Engineer: The target is molybdenum cofactor biosynthesis protein MoaB from Acidilobales: MARFALVVTSDSVYYGNKKDEITPIVEDMIKNSNHELNFKTIVKNDKDEILNAVNNAIKFADIVLITGGTGISPNDISIDTVKPLARDTLPGFGEIHRAKSLNEVGYRAILSRATAFIIGRSIVAVSPGNPSAVKLSLEILIPIADHASEQLKGMKHK

The starting design is an 83-residue minibinder: DKIIEIPAKNIDAEALADFFRKHGVRFYMEMIPKPNGGILFRVRVEGPPFAFVDENGNRIASAEDYENDFARQLIEFVKKSQQ

Modelled complex:
């Protein structure tokens, strides 16, 4: 059983101008797994807010999912904001996410900079913010969450 | 469900999560950034200490005792975290 956290990055959701479509998807998928979702925050697309969200979320969770800010726009800052906190990278998350996205979006998949990092004792995965991309991100992370959380804690294997 | 709102400057979030787990409560933490730069933690708490009615809706006395003790311990925990 692993602990999940959700960080939604969106000015429009934060200010209440757009409904949060992401949280219900994440809650439903984690509820239907053997894992817990025990931390959530909605933040502006802002460097300091994203950093503060990550620094808090990793205290509650083995796996943190940040949604949004993975494209090529100058306003897509999530990857560049989180990267300096990382002690390591986990590029396979983004590789698999892009590979599976080919079936929906074709070669546009290369425009996603989605990836994951290891920060402290947590995996911090940065996902595209649309509902289908978030669902795919959890389809990747949920099956490996138990094994990953054990490795992050430094548990011995014999 | 019980919702507890905790203004946080110096709260150890991991210790708070461990406090809830130690008391056998399930929880769901929402971190709410405020426009003034402050943070509010909103915690939805579920578990044996707070869900104590029988099938007829009668309050179970041991559940009420747990709820009162939990509230006192949470207040003390928050006070220590602010020092």
């Amino acid at each position: 059983m692993a602990r999940f956290a959700l960080v939604v990055t969106s000015d429009s959701v934060y200010y209440g101008n757009k409904k949060d479509e992401i949280t219900p998807i994440v809650e439903d998928m984690i509820k239907n797994s053997n894992h817990e979702l025990n931390f959530k925050t909605i933040v502006k697309n802002d460097k300091d807010e994203i950093l503060n969200a990550v620094n808090n979320a990793i205290k509650f969770a083995d796996i943190v999912l940040i949604t949004g800010g993975t494209g090529i726009s100058p306003n897509d800052i999530s990857i560049d904001t989180v990267k300096p906190l990382a002690r390591d990278t986990l590029p396979g998350f983004g590789e698999i996410h892009r590979a599976k996205s080919l079936n929906e979006v074709g070669y546009r998949a290369i425009l996603s900079r989605a990836t994951a990092f290891i920060i402290g004792r947590s995996i911090v995965a940065v996902s595209p913010g649309n509902p289908s991309a978030v669902k795919l991100s959890l389809e990747i992370l949920i099956p490996i969450a138990d094994h990953a959380s054990e490795q992050l804690k430094g548990m011995k294997h014999k | 469900d019980k919702i507890i709102e905790i203004p946080a400057k110096n709260i150890d979030a991991e210790a708070l999560a461990d406090f809830f787990r130690k008391h056998g409560v399930r929880f769901y933490m929402e971190m709410i950034p405020k426009p003034n730069g402050g943070i509010l933690f909103r915690v939805r708490v579920e578990g044996p200490p707070f869900a104590f009615v029988d099938e007829n809706g009668n309050r179970i006395a041991s559940a009420e005792d747990y709820e009162n003790d939990f509230a006192r311990q949470l207040i003390e925990f928050v006070k220590k975290s602010q020092q």

How does it sit?

Analyst: The structures and outcomes here are computed, not measured, and real binding may differ. The binder's second strand pairs with the target's, through backbone hydrogen bonds from Met29 and Met31 to target Asn38, Lys40 and Thr41. The binder's first helix rests against target Lys59 and Phe60.

Engineer: How does Phe27Val look for binding?

Analyst: Poor; predicted binding deteriorates. The binder's Phe27, on the pairing strand, lies against target Asn38 and Phe60. Valine only grazes Asn38, probably being too short to reach Phe60.

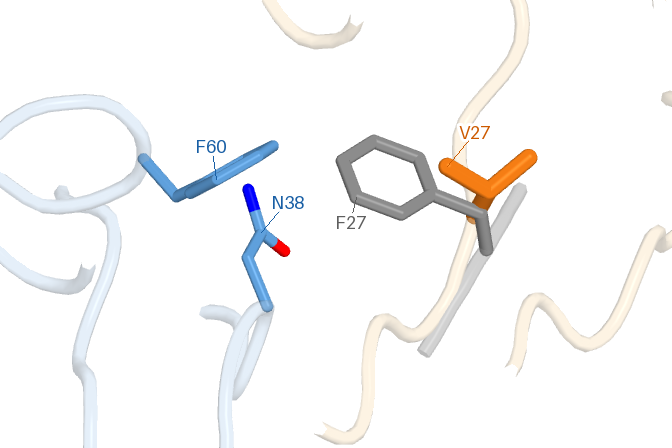
Phe27Val beside target Asn38 and Phe60, with the old side chain gray, the new one orange and target residues blue. Each close-up shows one of several predicted models, with close polar atoms joined by dashes; the description keeps to bonds found in a majority of the models.

Engineer: What does Tyr28Met + Glu30His + Met31Phe do to affinity?

Analyst: It sharply lowers predicted affinity, leaving no reliable pose. The substitutions remove Tyr28's hydrogen bond to target Glu27, Glu30's salt bridge to target Lys40, and the methionine nestled among target Phe39, Thr41, Ala53 and Asn56. Their effects can't be separated.

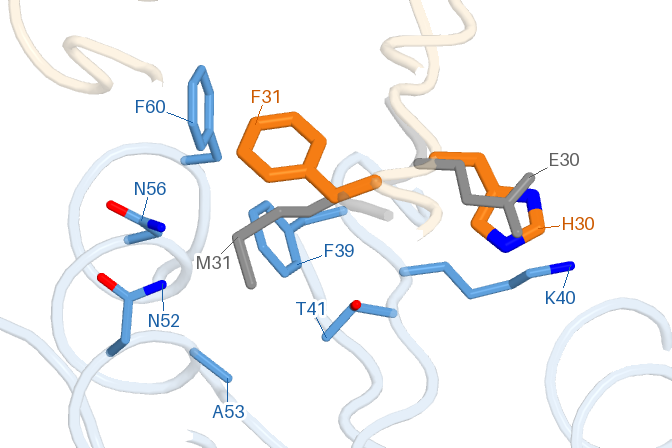
Met31Phe and Glu30His near target Phe39, Lys40, Thr41 and Asn56.

Engineer: With Glu14Ser + Pro33Lys, should we expect improvement?

Analyst: No, expect a decline. In the current lead, helix residue Glu14 touches target Lys59, and Pro33, late in the pairing strand, meets target Tyr14. The mutant can't be placed with confidence, so the cause is unclear.

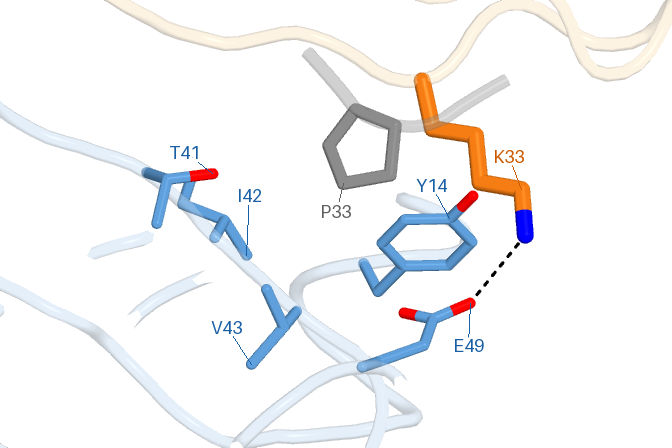
Pro33Lys near target Tyr14, Ile42 and Val43.

Engineer: Give the expected outcome of Met29Phe relative to the current lead.

Analyst: Likely impaired, with an uncertain pose. The binder's Met29 sets its side chain against target Phe39 and Phe60. A rigid ring may be too bulky there to let the backbones pair.

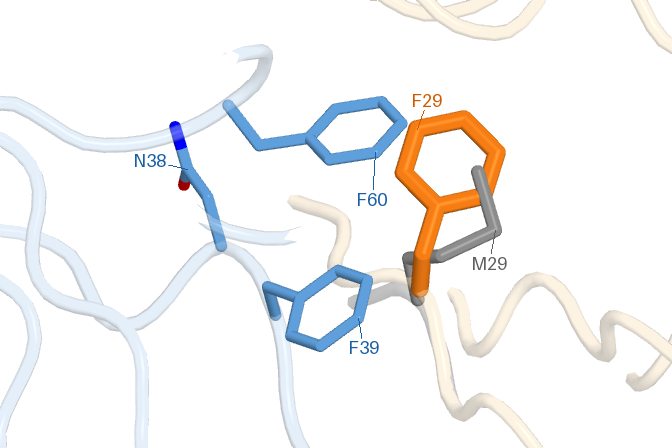
Met29Phe beside target Asn38, Phe39 and Phe60.

Engineer: How would Arg21Tyr + Met29Tyr change engagement with the target?

Analyst: It greatly weakens predicted engagement, and no dependable pose emerges. Replacing helix residue Arg21 removes a positive charge near target Arg3, but binder position 29 again receives a ring. Crowding is plausible, though Tyr21 could also contribute.

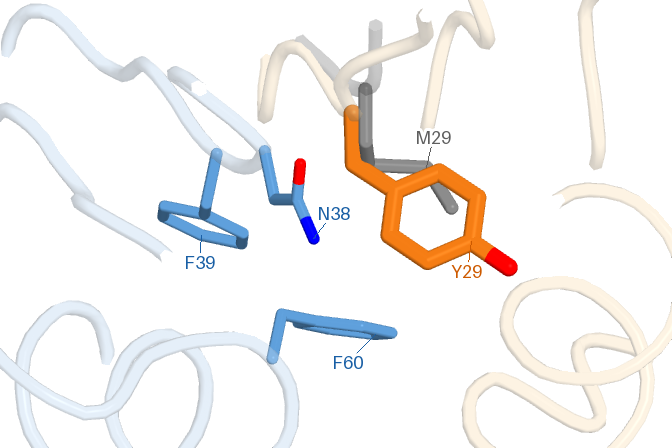
Met29Tyr beside target Asn38, Phe39 and Phe60.

Engineer: Does the Tyr28Leu mutant bind more tightly or more loosely?

Analyst: More tightly, by prediction, and it becomes the current lead. Leucine keeps tyrosine's contacts with target Leu37 through Lys40 but gives up the hydrogen bond to target Glu27. Binder Phe27 gains a backbone hydrogen bond to target Asn38, while binder Glu30 loses its salt bridge. The smaller side chain may let the strands settle together better.

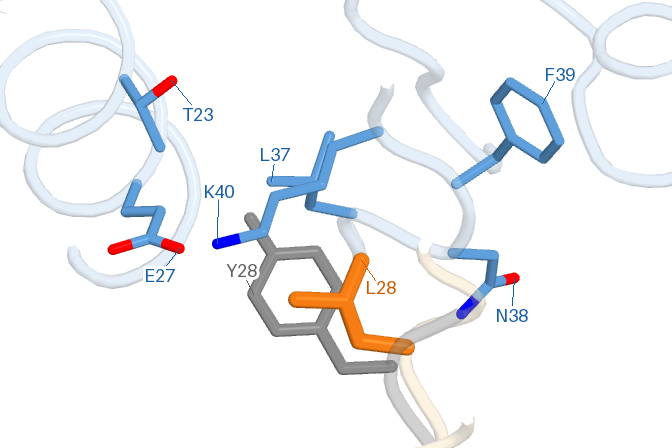
Tyr28Leu near target Glu27, Leu37, Asn38, Phe39 and Lys40.

Engineer: How does Phe27Tyr + Met29Val look?

Analyst: Promising: predicted binding improves, and this is now the current lead. Tyr27 retains the contacts with target Asn38 and Phe60, and Val29 preserves the strand pairing and the contacts with target Phe39 and Phe60. Binder Leu16 now reaches target Phe60, and binder Phe41 meets target Asn56. Compact, strand-favoring valine may let the binder sit closer, but neither substitution is tested alone.

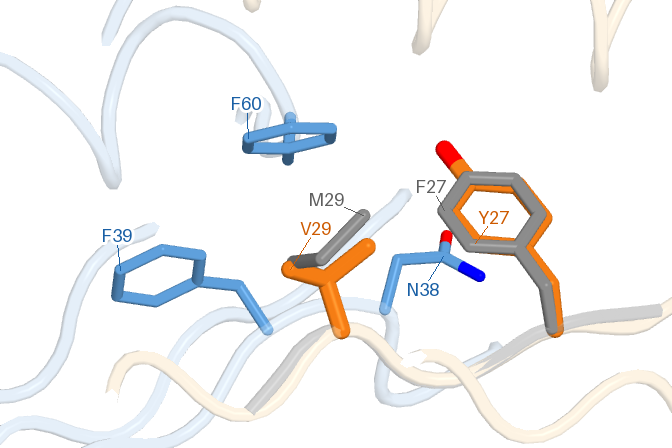
Met29Val and Phe27Tyr beside target Asn38, Phe39 and Phe60.

Engineer: What does Ala13His do to affinity?

Analyst: It lowers predicted affinity considerably. The binder's Ala13, in the first helix, sits against target Lys59 and Phe60. Histidine keeps those contacts and adds a hydrogen bond to target Asn56, but binder Tyr27 loses target Phe60, and binder Arg26 loses its salt bridge to target Glu36. The larger side chain probably disturbs a close fit.

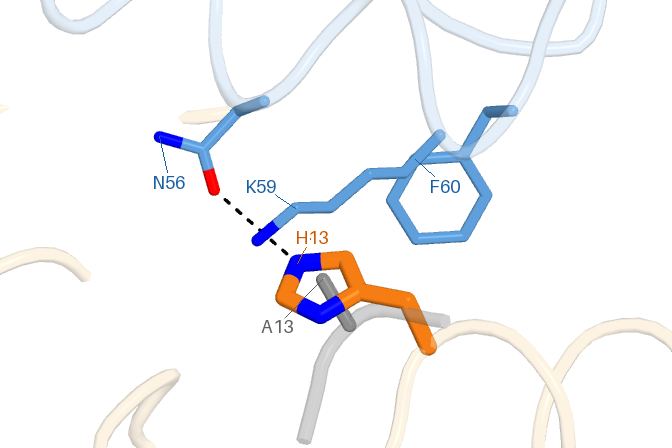
Ala13His beside target Asn56, Lys59 and Phe60.

Engineer: Should we expect Ala13His + Met31Gln to improve the binder?

Analyst: No, expect a steep decline. His13 again bonds to target Asn56. Gln31 keeps the backbone pairing and hydrogen-bonds to target Asn52 and Asn56, but loses methionine's packing against target Thr41, Ala53 and Asn56. Histidine alone is already costly, so glutamine's share is unknown.

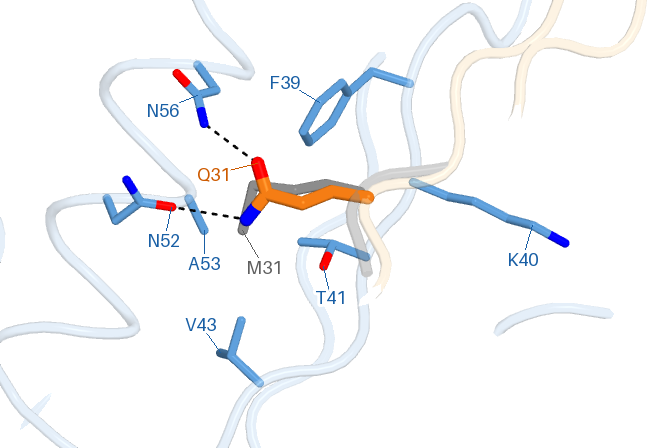
Met31Gln among target Phe39, Thr41, Asn52, Ala53 and Asn56.

Engineer: What is the expected outcome of Tyr27Leu + Glu30Asn?

Analyst: Likely much impaired, with no trustworthy pose. The binder loses the ring lying against target Asn38 and Phe60, and the acid beside target Lys40. Together with the earlier valine, this suggests position 27 prefers an aromatic, though Asn30 may share the blame.

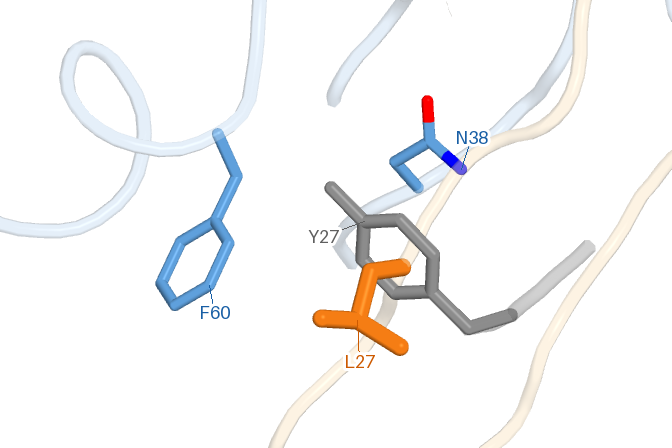
Tyr27Leu, overlaid on the earlier design's pose, beside target Asn38 and Phe60.

Engineer: How would Arg21Glu + Pro33Val + Glu64Ser change engagement?

Analyst: It strengthens predicted engagement, and the mutant becomes the current lead. Arg21 has no persistent contact by this stage, while Glu21 brushes target Arg3 with a complementary charge. Val33 trades proline's packing against target Tyr14 for a backbone hydrogen bond to it, and binder Lys34 makes one too. Position 64, in the binder's second helix, stays out of contact. Binder Glu14 also gains a salt bridge to target Lys59, and binder Phe20 reaches target Phe60. No single substitution can take the credit.

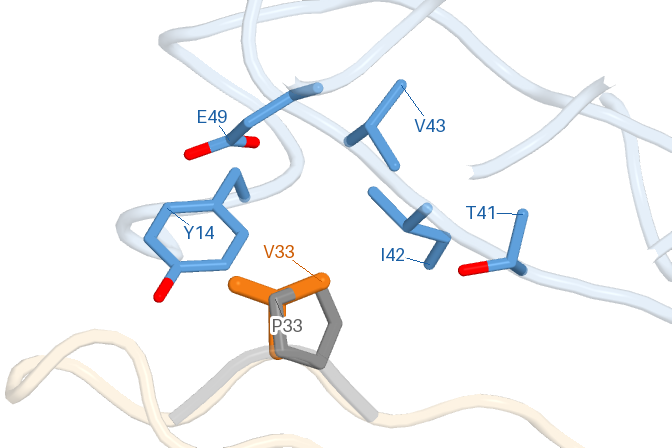
Pro33Val near target Tyr14, Ile42 and Val43.

Engineer: Does Ala13His + Met31Gln + Phe41Tyr bind more tightly or more loosely?

Analyst: Far more loosely, as modelled. Tyr41, on the binder's third strand, replaces phenylalanine's packing against target Asn56 with a hydrogen bond. His13 and Gln31 bond to that asparagine too, while Gln31 loses target Ala53. The added polar bonds apparently don't compensate for the bulk at 13 or the lost packing.

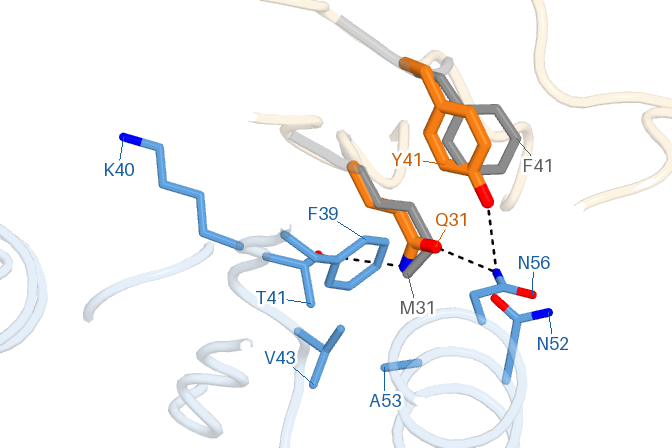
Met31Gln and Phe41Tyr near target Phe39, Thr41, Ala53 and Asn56.

Engineer: How does Pro35Glu look for binding?

Analyst: Very poor; predicted binding falls steeply. The binder's Pro35, in a loop, only skims target Tyr14, and glutamate makes no lasting contact. The pose shifts, and the salt bridges to target Lys59 and Glu36 disappear. Proline's rigidity may hold the loop in a useful shape.

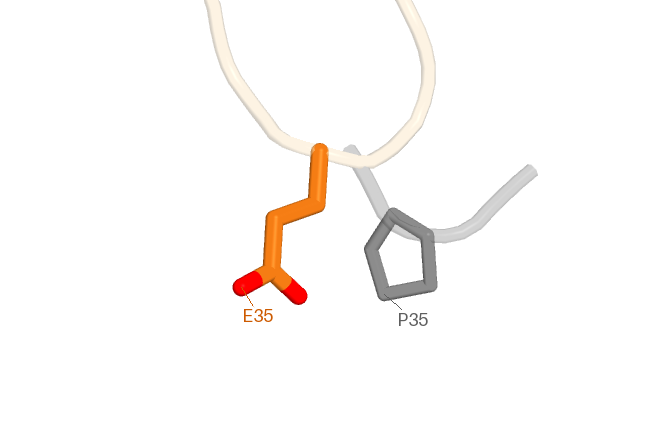
Pro35Glu, with the old binder overlaid on the new pose and no target residue close enough to draw.

Engineer: What does Ile6Arg + Met31Gln do to affinity?

Analyst: It lowers predicted affinity substantially. Position 6, on the binder's first strand, makes no regular target contact with either residue. Gln31 hydrogen-bonds to target Thr41 and Asn56 but again loses Ala53, and binder Leu16 and Phe20 lose target Phe60. Glutamine may be too polar for this site, although Arg6 could instead disturb the binder's fold.

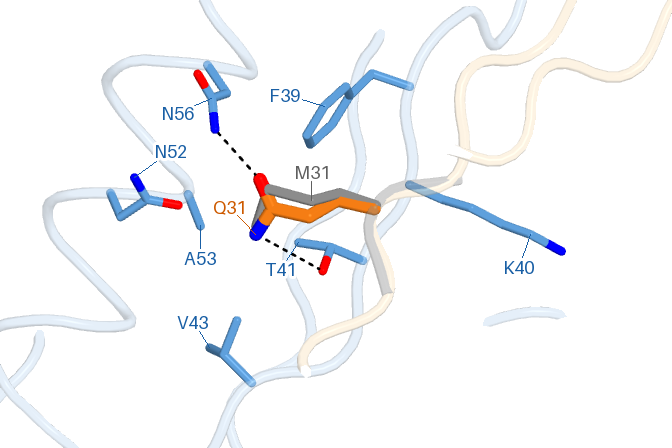
Met31Gln among target Phe39, Thr41, Ala53 and Asn56.

Engineer: Should we expect improvement from Arg26Trp + Leu28Pro?

Analyst: No, expect a large decline, with the pose unresolved. Tryptophan can't make loop residue Arg26's salt bridge to target Glu36. Proline removes the leucine lying along target Leu37 through Lys40 and, lacking a backbone NH, may distort the pairing strand. Either could be responsible.

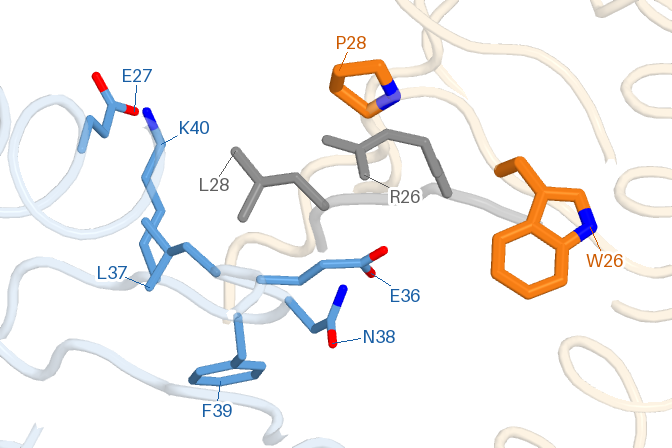
Leu28Pro and Arg26Trp, overlaid on the earlier design's pose, near target Glu36, Leu37, Asn38 and Lys40.

Engineer: Give the expected outcome of Ala17Trp + Glu30Asn + Ile39Thr.

Analyst: Likely severely impaired. Helix residue Ala17 fits against target Lys59 and Phe60, whereas tryptophan lies against target Arg3 instead. Binder Glu14's salt bridge and Phe20's contact with target Phe60 also go. Asn30 still touches target Lys40, and Thr39, like the isoleucine, only grazes target Asn52. Tryptophan's bulk is the likeliest cause, but it isn't isolated.

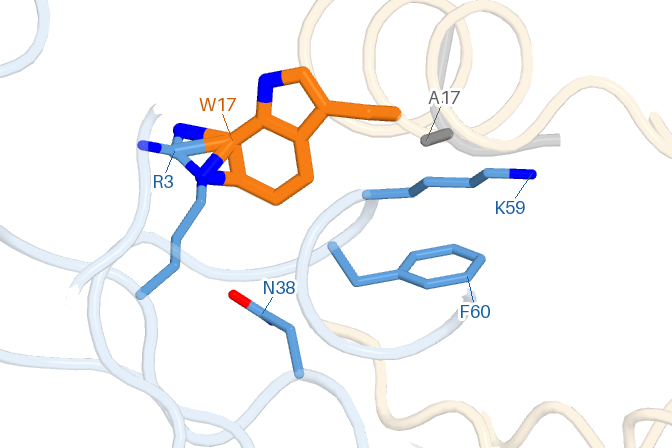
Ala17Trp near target Arg3, Lys59 and Phe60.

Engineer: How would Arg42Lys change engagement?

Analyst: It greatly weakens predicted engagement, and the mutant has no convincing pose. Arg42, on the binder's third strand, has no consistent target contact, and lysine keeps its charge. The contacts don't explain this result.

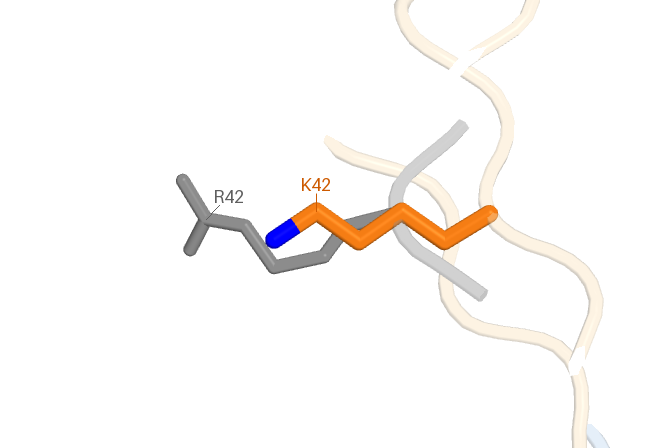
Arg42Lys, with no target residue close enough to draw.

Engineer: Which design is best overall?

Analyst: The one carrying Arg21Glu + Phe27Tyr + Tyr28Leu + Met29Val + Pro33Val + Glu64Ser. It is predicted to bind far better than the starting design, with a confidently modelled interface.

Its sequence is: DKIIEIPAKNIDAEALADFFEKHGVRYLVEMIVKPNGGILFRVRVEGPPFAFVDENGNRIASASDYENDFARQLIEFVKKSQQ

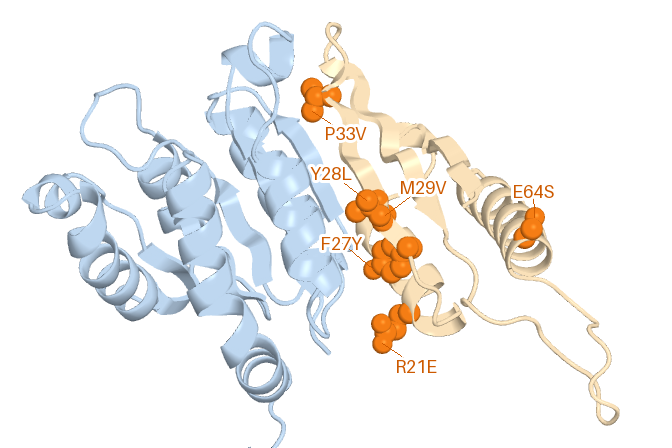
The final complex, with the target pale blue, the binder pale orange and side chains that differ from the start as orange spheres.

Engineer: What does this target want from a binder?

Analyst: The predictions favor a strand paired with target Asn38 through Thr41, plus close packing around target Phe60. Along that binder strand, they favor an aromatic at 27, leucine at 28, a nonaromatic hydrophobe such as valine at 29, and methionine at 31, with backbone bonds from 33 and 34 to target Tyr14. In the binder's helix, they favor alanines at 13 and 17, with Leu16 and Phe20 against target Phe60. At the edges, the best design sets Glu14, Arg26 and Glu30 beside the target's oppositely charged Lys59, Glu36 and Lys40.

They argue against rings at binder position 29, bulk at 13 and probably 17, proline in the middle of the pairing strand, and trading packing for hydrogen bonds around target Asn56. They also favor keeping binder Pro35 and Arg42, though these make little or no contact with the target.